User: I have a nanobody designed against a MoaD/ThiS family protein from Bacteroidota.

Target sequence: MTITVLMFGRIAELTGAQRQTLHDIPDTNRLQQHVTQMYPDMANLTYSIAVNTVMIRENTALTDGDTIALMPPFSGG

Starting nanobody: EVQLVESGGGVVQPGGSLRLSCAASGSTSGIFAMAWYRQAPGKQRELVALIFSSGDTLSADSVKGRFTISRVNAKDTVYLQMNSLRPEDTALYYCYMDLKRGREFYDYWGQGTLVTVSS

Modelled complex:
């Protein structure tokens, strides 16, 4: 099970990457935990998550081939 | 290959409005997201607004309520409507595009269009 994480704005600067492939992450709560473990500075950063172009506000299950976007703390339009 | 061309920049007084355009040409199938970034002199480039291919949009808090990103679905063109402009909005504004084709991702940047807000 493989997902791709796209990183925008300040997040890309903090992580040093615009894109990262992750394996065996079953939902967005686990994704956030993994990102904080890899990049401890992310623990102090509020950010928004989209799954396959749709903004999410609660824990969301992930499947193989999902594309996740991590974005600075924006208000939706 | 994709080319992004920005237009609509210029000099405007505080409180004024501008509309930036970004036209994409070339092989544009698979657009995942388009965005506007800006970079002021001596500052890091910052994300201003983003629109997903779904139509969902986001704007930075610093421009919320003043800037609106939009896209015409029949064209590979994205717009940034900028209202109530302030001197701190002065920057080079870049168009950005992310394409997904299968499991491959491609990102493209425009050359930028200058916006100057001064009295």
């Amino acid at each position: 099970m493989t997902i791709t994480v796209l990183m925008f704005g300040r997040i890309a600067e903090l992580t040093g990457a615009q894109r990262q492939t992750l394996h065996d992450i079953p939902d967005t709560n686990r994704l956030q935990q993994h990102v904080t473990q890899m990049y401890p500075d992310m623990a102090n950063l509020t950010y928004s998550i989209a799954v396959n172009t749709v903004m999410i506000r609660e824990n969301t299950a992930l499947t193989d081939g999902d594309t996740i976007a991590l974005m600075p703390p924006f208000s939706g339009g | 290959e994709v080319q992004l061309v920005e237009s609509g920049g210029g000099v405007v007084q505080p409180g004024g409005s501008l509309r930036l355009s970004c036209a994409a040409s070339g092989s544009t199938s698979g657009i995942f997201a388009m965005a506007w970034y800006r970079q002021a002199p001596g500052k890091q480039r910052e994300l201003v607004a983003l629109i997903f291919s779904s139509g969902d949009t986001l704007s930075a808090d610093s421009v919320k309520g003043r800037f609106t990103i939009s896209r015409v679905n029949a064209k590979d063109t994205v717009y940034l409507q900028m209202n109530s402009l302030r001197p701190e909005d002065t920057a080079l504004y870049y168009c950005y595009m992310d394409l997904k084709r299968g499991r491959e991702f491609y990102d493209y940047w425009g050359q930028g269009t200058l916006v100057t807000v001064s009295s």

How does it sit on the target?

Model: Every structure here is computed, and each statement about binding is a prediction from the modelled interface, with nothing measured. Numbering runs sequentially along each chain, without an antibody scheme.

The nanobody covers the target's strands and C-terminal tail. From CDR1, Phe32 rests on target Leu6, Thr53 and Thr67. In CDR2, Phe52 lies against target Ala50, Thr53, Ala69 and Met71, and Leu58 against Met55, Met71 and Phe74. In CDR3, Phe105 covers target Thr4, Leu6, Arg19 and Thr67, while Arg103 and Asp107 form salt bridges with target Asp64 and Arg19, respectively. Framework residues reach the tail and target Gly9.

User: What happens with F32E and L58K in the binder?

Model: This variant scores below the start and has no reliable modelled pose. Both substitutions put a charge where a hydrophobic side chain meets uncharged target surface, which plausibly costs both packing and hydration. Their separate effects are unknown.

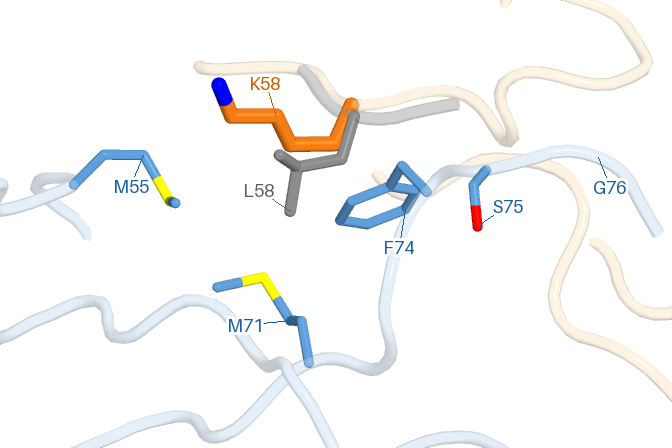
L58K near target Met55, Met71 and Phe74, with the old side chain gray, the new one orange and target residues blue. Only one of the repeated predictions is pictured each time, with dashes for its possible hydrogen bonds; only those that persist from model to model count as bonds in the text.

User: And L50P with S54R?

Model: Computed binding goes down, and the placement is uncertain. Binder Leu50 normally touches target Phe8, and Ser54 hydrogen-bonds to the backbone of target Thr53. Proline could distort the strand leading into CDR2, or arginine could be too bulky for the serine's spot.

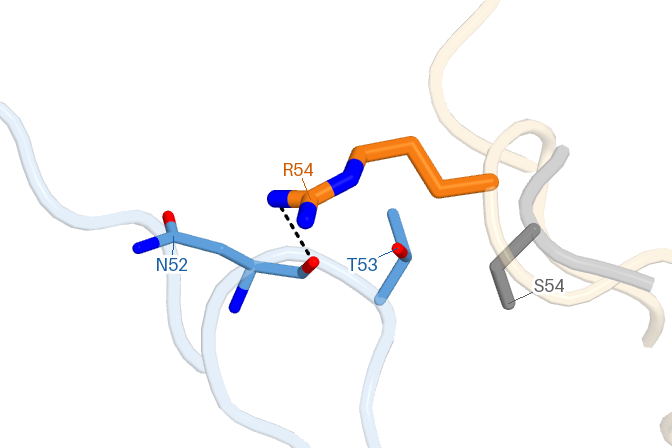
S54R beside target Asn52 and Thr53.

User: What about S59E and R103L?

Model: The pair is predicted to bind more weakly, with no dependable pose. Binder Ser59 only grazes target Phe74 and Ser75, so glutamate brings a charge near the tail with no obvious partner. Leucine cannot keep Arg103's salt bridge to target Asp64. Either could matter.

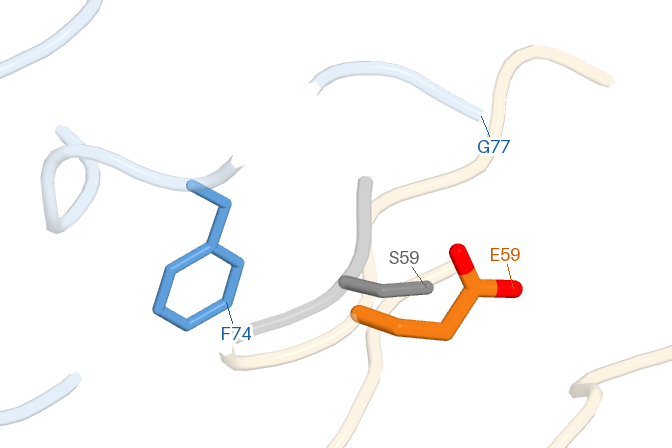
S59E near target Phe74 and Gly77.

User: What does F52Y do alone?

Model: It gives a large predicted loss, and the complex no longer settles into a clear arrangement. Binder Phe52 occupies a mostly nonpolar patch formed by target Ala50, Thr53, Ala69 and Met71. Tyrosine adds only a hydroxyl, so the patch probably lacks room or a partner for it.

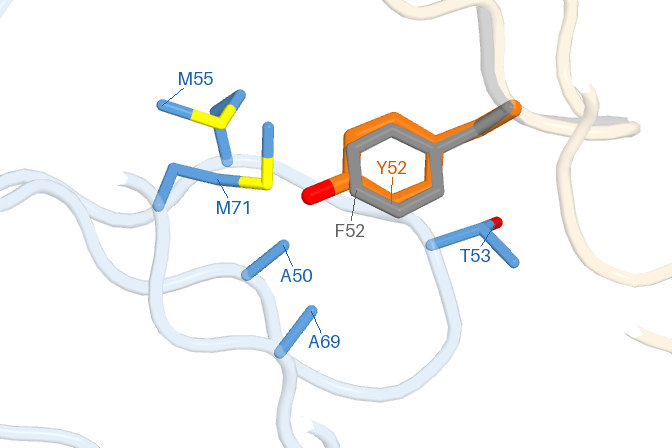
F52Y among target Ala50, Thr53, Met55, Ala69 and Met71.

User: How does D98L fare?

Model: It scores above the start and becomes the working design. Binder Asp98 skims target Leu6, whereas leucine lightly touches Leu6, Phe8 and Arg19. Binder Asp56 gains contact with target Met55, though Tyr37 and Tyr96 lose theirs with target Gly9 and Phe8. With such light contacts, the benefit may come from removing a charge beside hydrophobic residues.

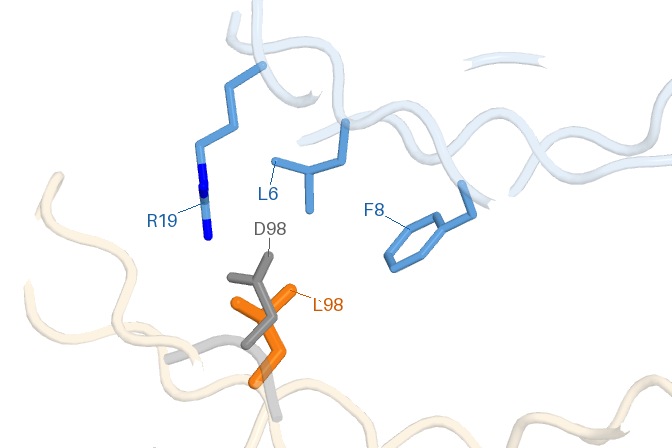
D98L next to target Leu6, Phe8 and Arg19.

User: What if S53I is added?

Model: Computed binding is about level, so the working design stays. Isoleucine sits more snugly against target Thr53 than serine does, but binder Lys100 loses its hydrogen bond to target Thr67. An added contact need not bring a net gain.

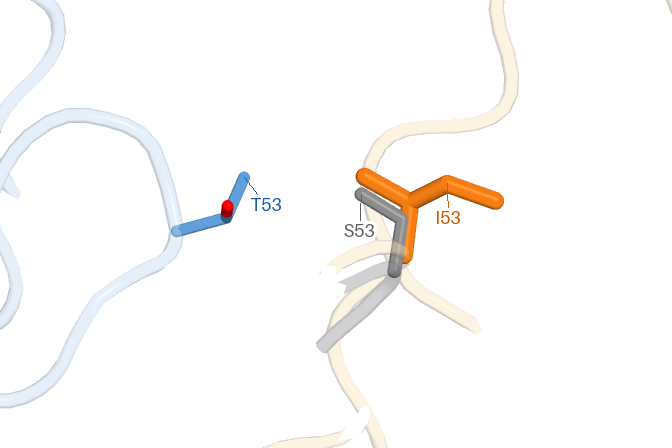
S53I beside target Thr53.

User: And L58A with F105W?

Model: The prediction is essentially unchanged, and neither is kept. Binder Ala58 retains target Phe74 but gives up Met55 and Met71, while Trp105 covers the same residues as phenylalanine. Binder Lys100 and Arg103 lose their links to target Thr67 and Asp64. The substitutions may each be neutral, or they may cancel.

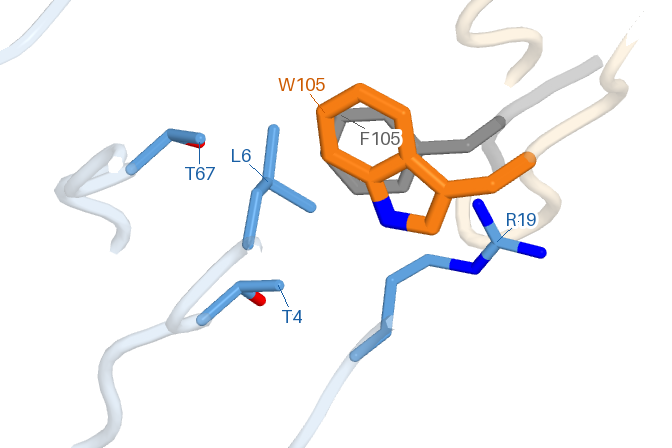
F105W against target Thr4, Leu6, Arg19 and Thr67.

User: What about F105S?

Model: This variant is predicted to bind far more weakly. Serine hydrogen-bonds to target Arg19, and binder Phe32 picks up target Asn52, but the ring's coverage of target Thr4, Leu6, Arg19 and Thr67 is gone. That surface seems to need a broad side chain more than a polar partner.

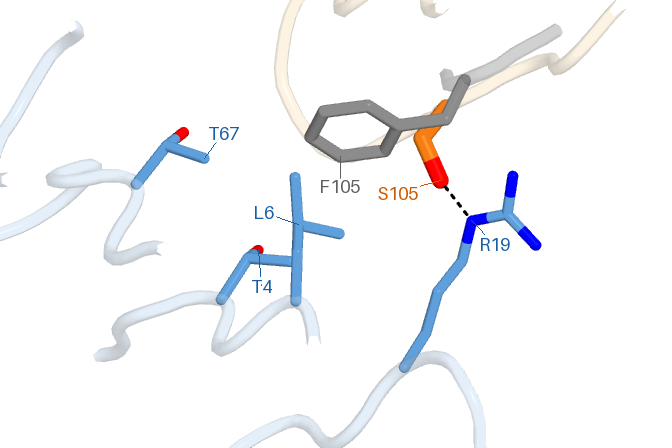
F105S near target Thr4, Leu6, Arg19 and Thr67.

User: How do F32L, F52Q and S59Y do together?

Model: They score far below the working design, without a trustworthy pose. The binder loses its rings at 32 and 52, and glutamine brings a polar amide to the patch around target Ala69. Ser59, now bonded backbone to backbone with target Ser75, also becomes much larger. The causes cannot be separated.

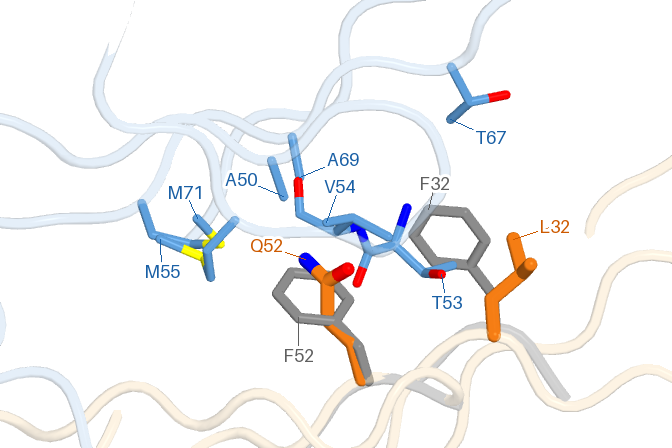
F52Q and F32L laid onto the earlier design's pose, near target Ala50, Thr53, Thr67, Ala69 and Met71.

User: What about D56Q with F105W?

Model: That is a predicted gain, and both enter the working design. Binder Asp56 leans on target Met55 and bonds to its backbone, while Gln56 only brushes Thr53 and Met55. Trp105 keeps the phenylalanine's partners.

Elsewhere, binder Tyr37 regains its bond to target Gly9, and Gln44 and Leu47 meet target Glu13 and Pro72. Binder Ser54, Lys100 and Arg103 each lose a polar link. A larger ring or the removal of a charge could help, but neither is isolated.

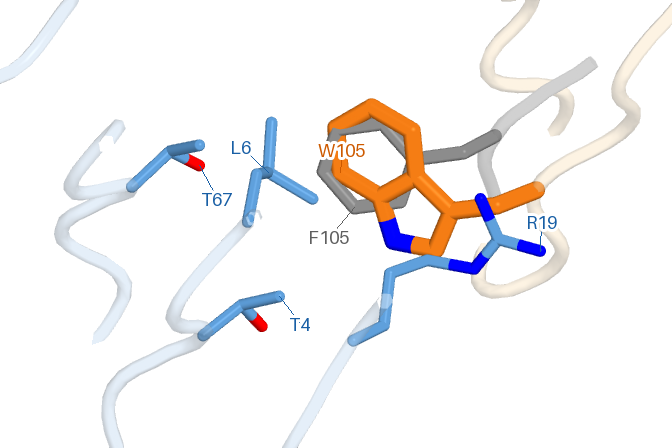
F105W over target Thr4, Leu6, Arg19 and Thr67.

User: And F52M with L98I?

Model: Computed binding drops sharply. Binder Met52 keeps target Ala50 and Thr53 and reaches Met55, but leaves Ala69 and Met71. Ile98 adds target Leu6 to the leucine's Phe8 contact, and binder Ser54, Gln56 and Tyr96 gain contacts too. The poorly filled patch at 52 is the likelier cause, though the isoleucine may contribute.

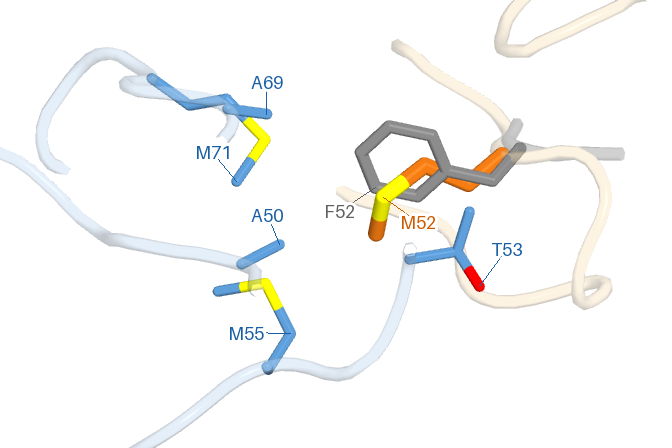
F52M among target Ala50, Thr53, Met55, Ala69 and Met71.

User: What do F32L and F52Y give?

Model: A large predicted loss, with no convincing placement. F52Y alone does similar damage in the starting binder, so this says little about whether leucine can replace the ring against target Leu6, Thr53 and Thr67.

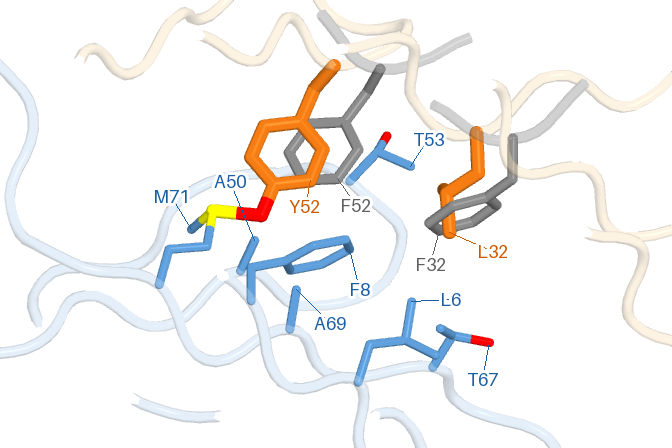
F52Y and F32L near target Leu6, Ala50, Thr53, Thr67, Ala69 and Met71.

User: How about F32Y, L58G and L99A?

Model: This variant is predicted to bind more tightly, so all three carry forward. Binder Tyr32 keeps the phenylalanine's partners. Gly58 gives up the leucine's packing and merely skims target Phe74 and Ser75, and position 99 has no consistent contact before or after.

Binder Ser54 and Gln56 now bond to the backbone of target Thr53 and Met55, and Tyr96 returns to target Phe8, while Gln44 leaves target Glu13. Less bulk at 58 may let CDR2 settle, but no single substitution can take the credit.

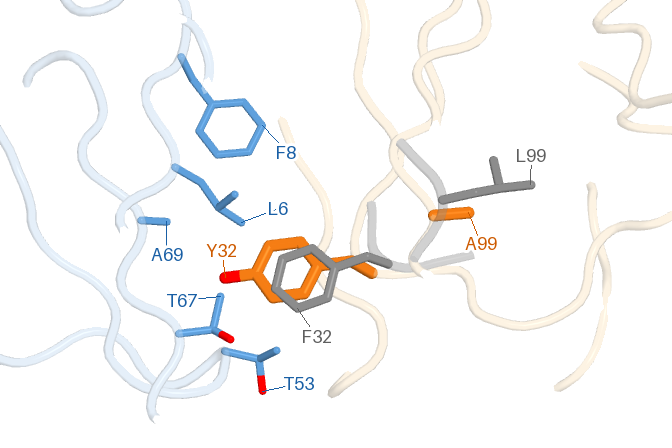
F32Y and L99A, with target Leu6, Phe8, Thr53, Thr67 and Ala69.

User: What happens with Y32F and Q56Y?

Model: The pair scores below the working design. Binder Phe32 touches the same residues as tyrosine. Tyr56 lies against target Val54, Met55 and Gly77 but lacks the glutamine's bond to the Met55 backbone. That bond may be worth more than the new packing, or the hydroxyl at 32 may help in a way the contacts do not show.

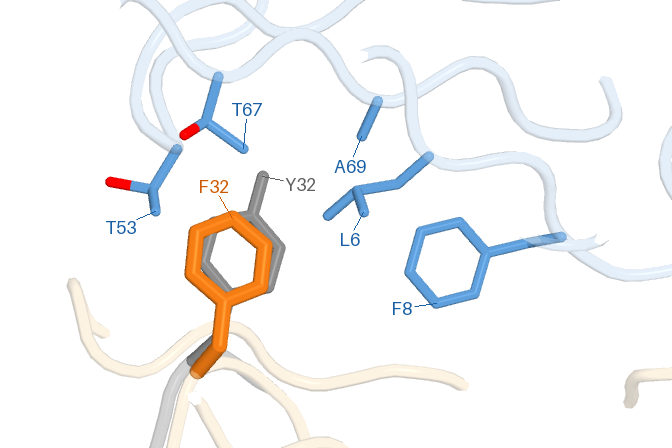
Y32F near target Leu6, Phe8, Thr53, Thr67 and Ala69.

User: And F52Y alone in this working design?

Model: Computed binding falls steeply. Tyrosine meets the same target residues as phenylalanine, yet binder Tyr37 loses its bond to target Gly9 and Tyr96 leaves target Phe8. The hydroxyl may be buried without a partner, or it may nudge the binder out of position.

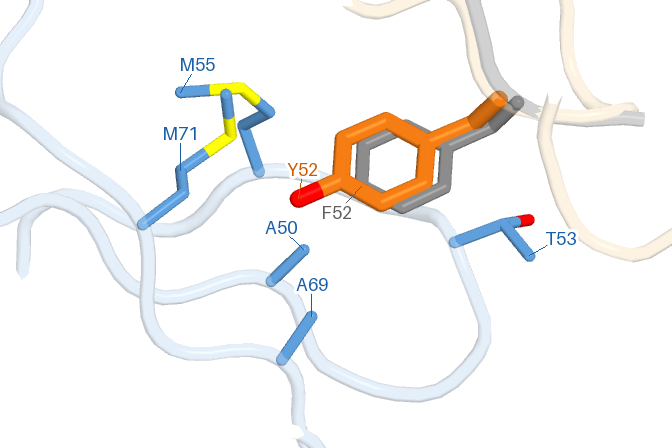
F52Y against target Ala50, Thr53, Met55, Ala69 and Met71.

User: What about L50Q, W105P and D107Y?

Model: They bring a large predicted loss and leave the pose unresolved. Glutamine puts a polar group where binder Leu50 meets target Phe8 and Phe74. Proline removes the broad ring at 105, and tyrosine cannot form Asp107's salt bridge with target Arg19. Any of these could hurt.

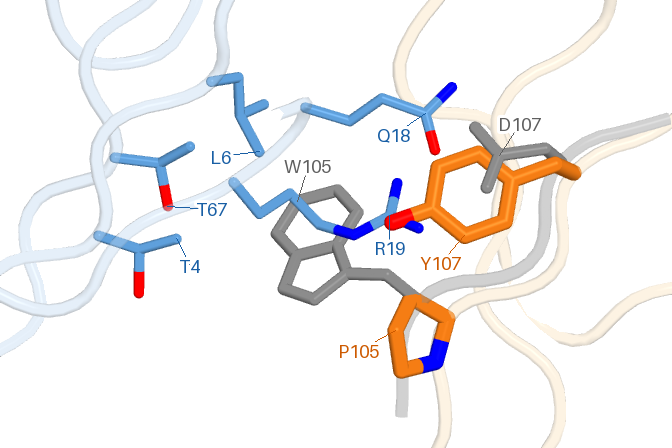
W105P and D107Y laid onto the earlier design's pose, near target Thr4, Leu6, Gln18, Arg19 and Thr67.

User: And Y32D, F52Y and L98F?

Model: This variant scores far below the working design, and its placement is doubtful. F52Y could account for that alone. Aspartate also replaces a ring with a charge beside target Leu6, and phenylalanine may crowd binder Leu98's site against target Leu6 and Phe8.

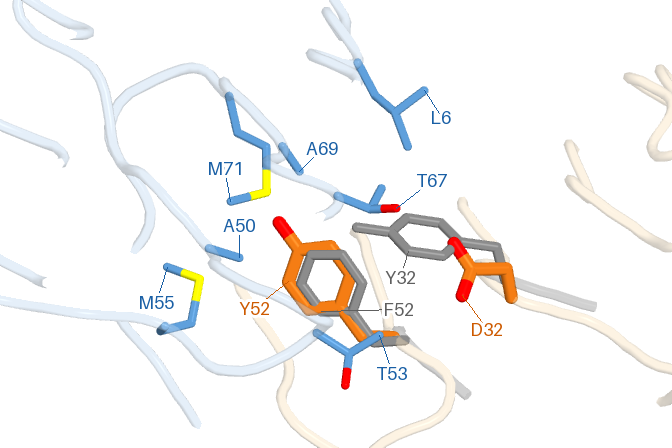
F52Y and Y32D laid onto the earlier design's pose, near target Leu6, Ala50, Thr53, Thr67, Ala69 and Met71.

User: What do Y32F, G58Y and W105F do?

Model: Together they are predicted to bind much more weakly. The binder's rings at 32 and 105 keep their partners, while Tyr58 reaches target Met71 and Pro72. Binder Lys100 regains its bond to target Thr67, but Tyr37 loses its bond to target Gly9. A bulky ring at 58 may crowd the tail, although the other substitutions also undo parts of earlier gains.

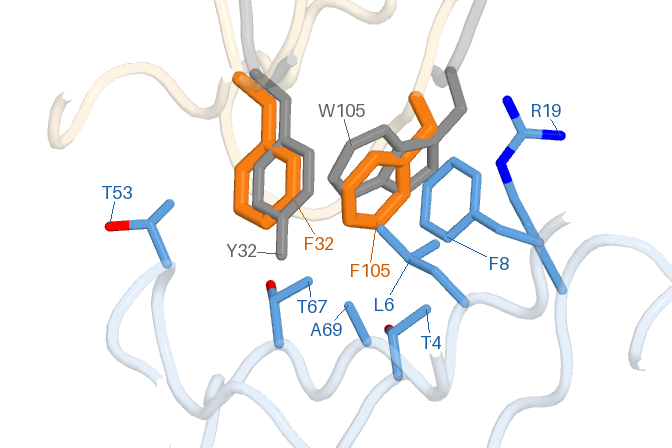
W105F and Y32F near target Thr4, Leu6, Arg19, Thr53 and Thr67.

User: Which design comes out best overall?

Model: The one carrying F32Y, D56Q, L58G, D98L, L99A and F105W. It is predicted to bind far more tightly than the start, and its interface is modelled with confidence.

Final sequence: EVQLVESGGGVVQPGGSLRLSCAASGSTSGIYAMAWYRQAPGKQRELVALIFSSGQTGSADSVKGRFTISRVNAKDTVYLQMNSLRPEDTALYYCYMLAKRGREWYDYWGQGTLVTVSS

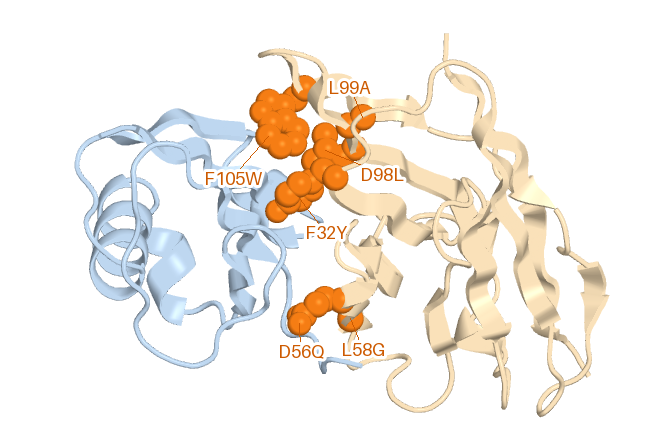
The whole final complex, with the target pale blue, the binder pale orange and side chains that differ from the start as orange spheres.

User: So what does this target want from a binder?

Model: The predictions favor aromatic and hydrophobic cover over its strands. The clearest preferences are phenylalanine at binder position 52, against target Ala50, Thr53, Ala69 and Met71, and a broad ring at 105, over target Thr4, Leu6, Arg19 and Thr67. Leucine is favored over aspartate at 98, beside target Leu6 and Phe8. Tyrosine at 32, glutamine at 56 and glycine at 58 belong to the best combination, though none is tested alone.

Around these, the best design keeps binder Leu47 and Leu50 against target Phe74, hydrogen bonds from Tyr37, Ser54 and Thr57 to the target's backbone, and Asp107's salt bridge with target Arg19.

The predictions argue most directly against tyrosine at 52 and serine at 105. Less certainly, since these occur only in combinations, they disfavor other replacements at 52, acidic residues at 32, lysine or tyrosine at 58, and proline or glutamine at 50.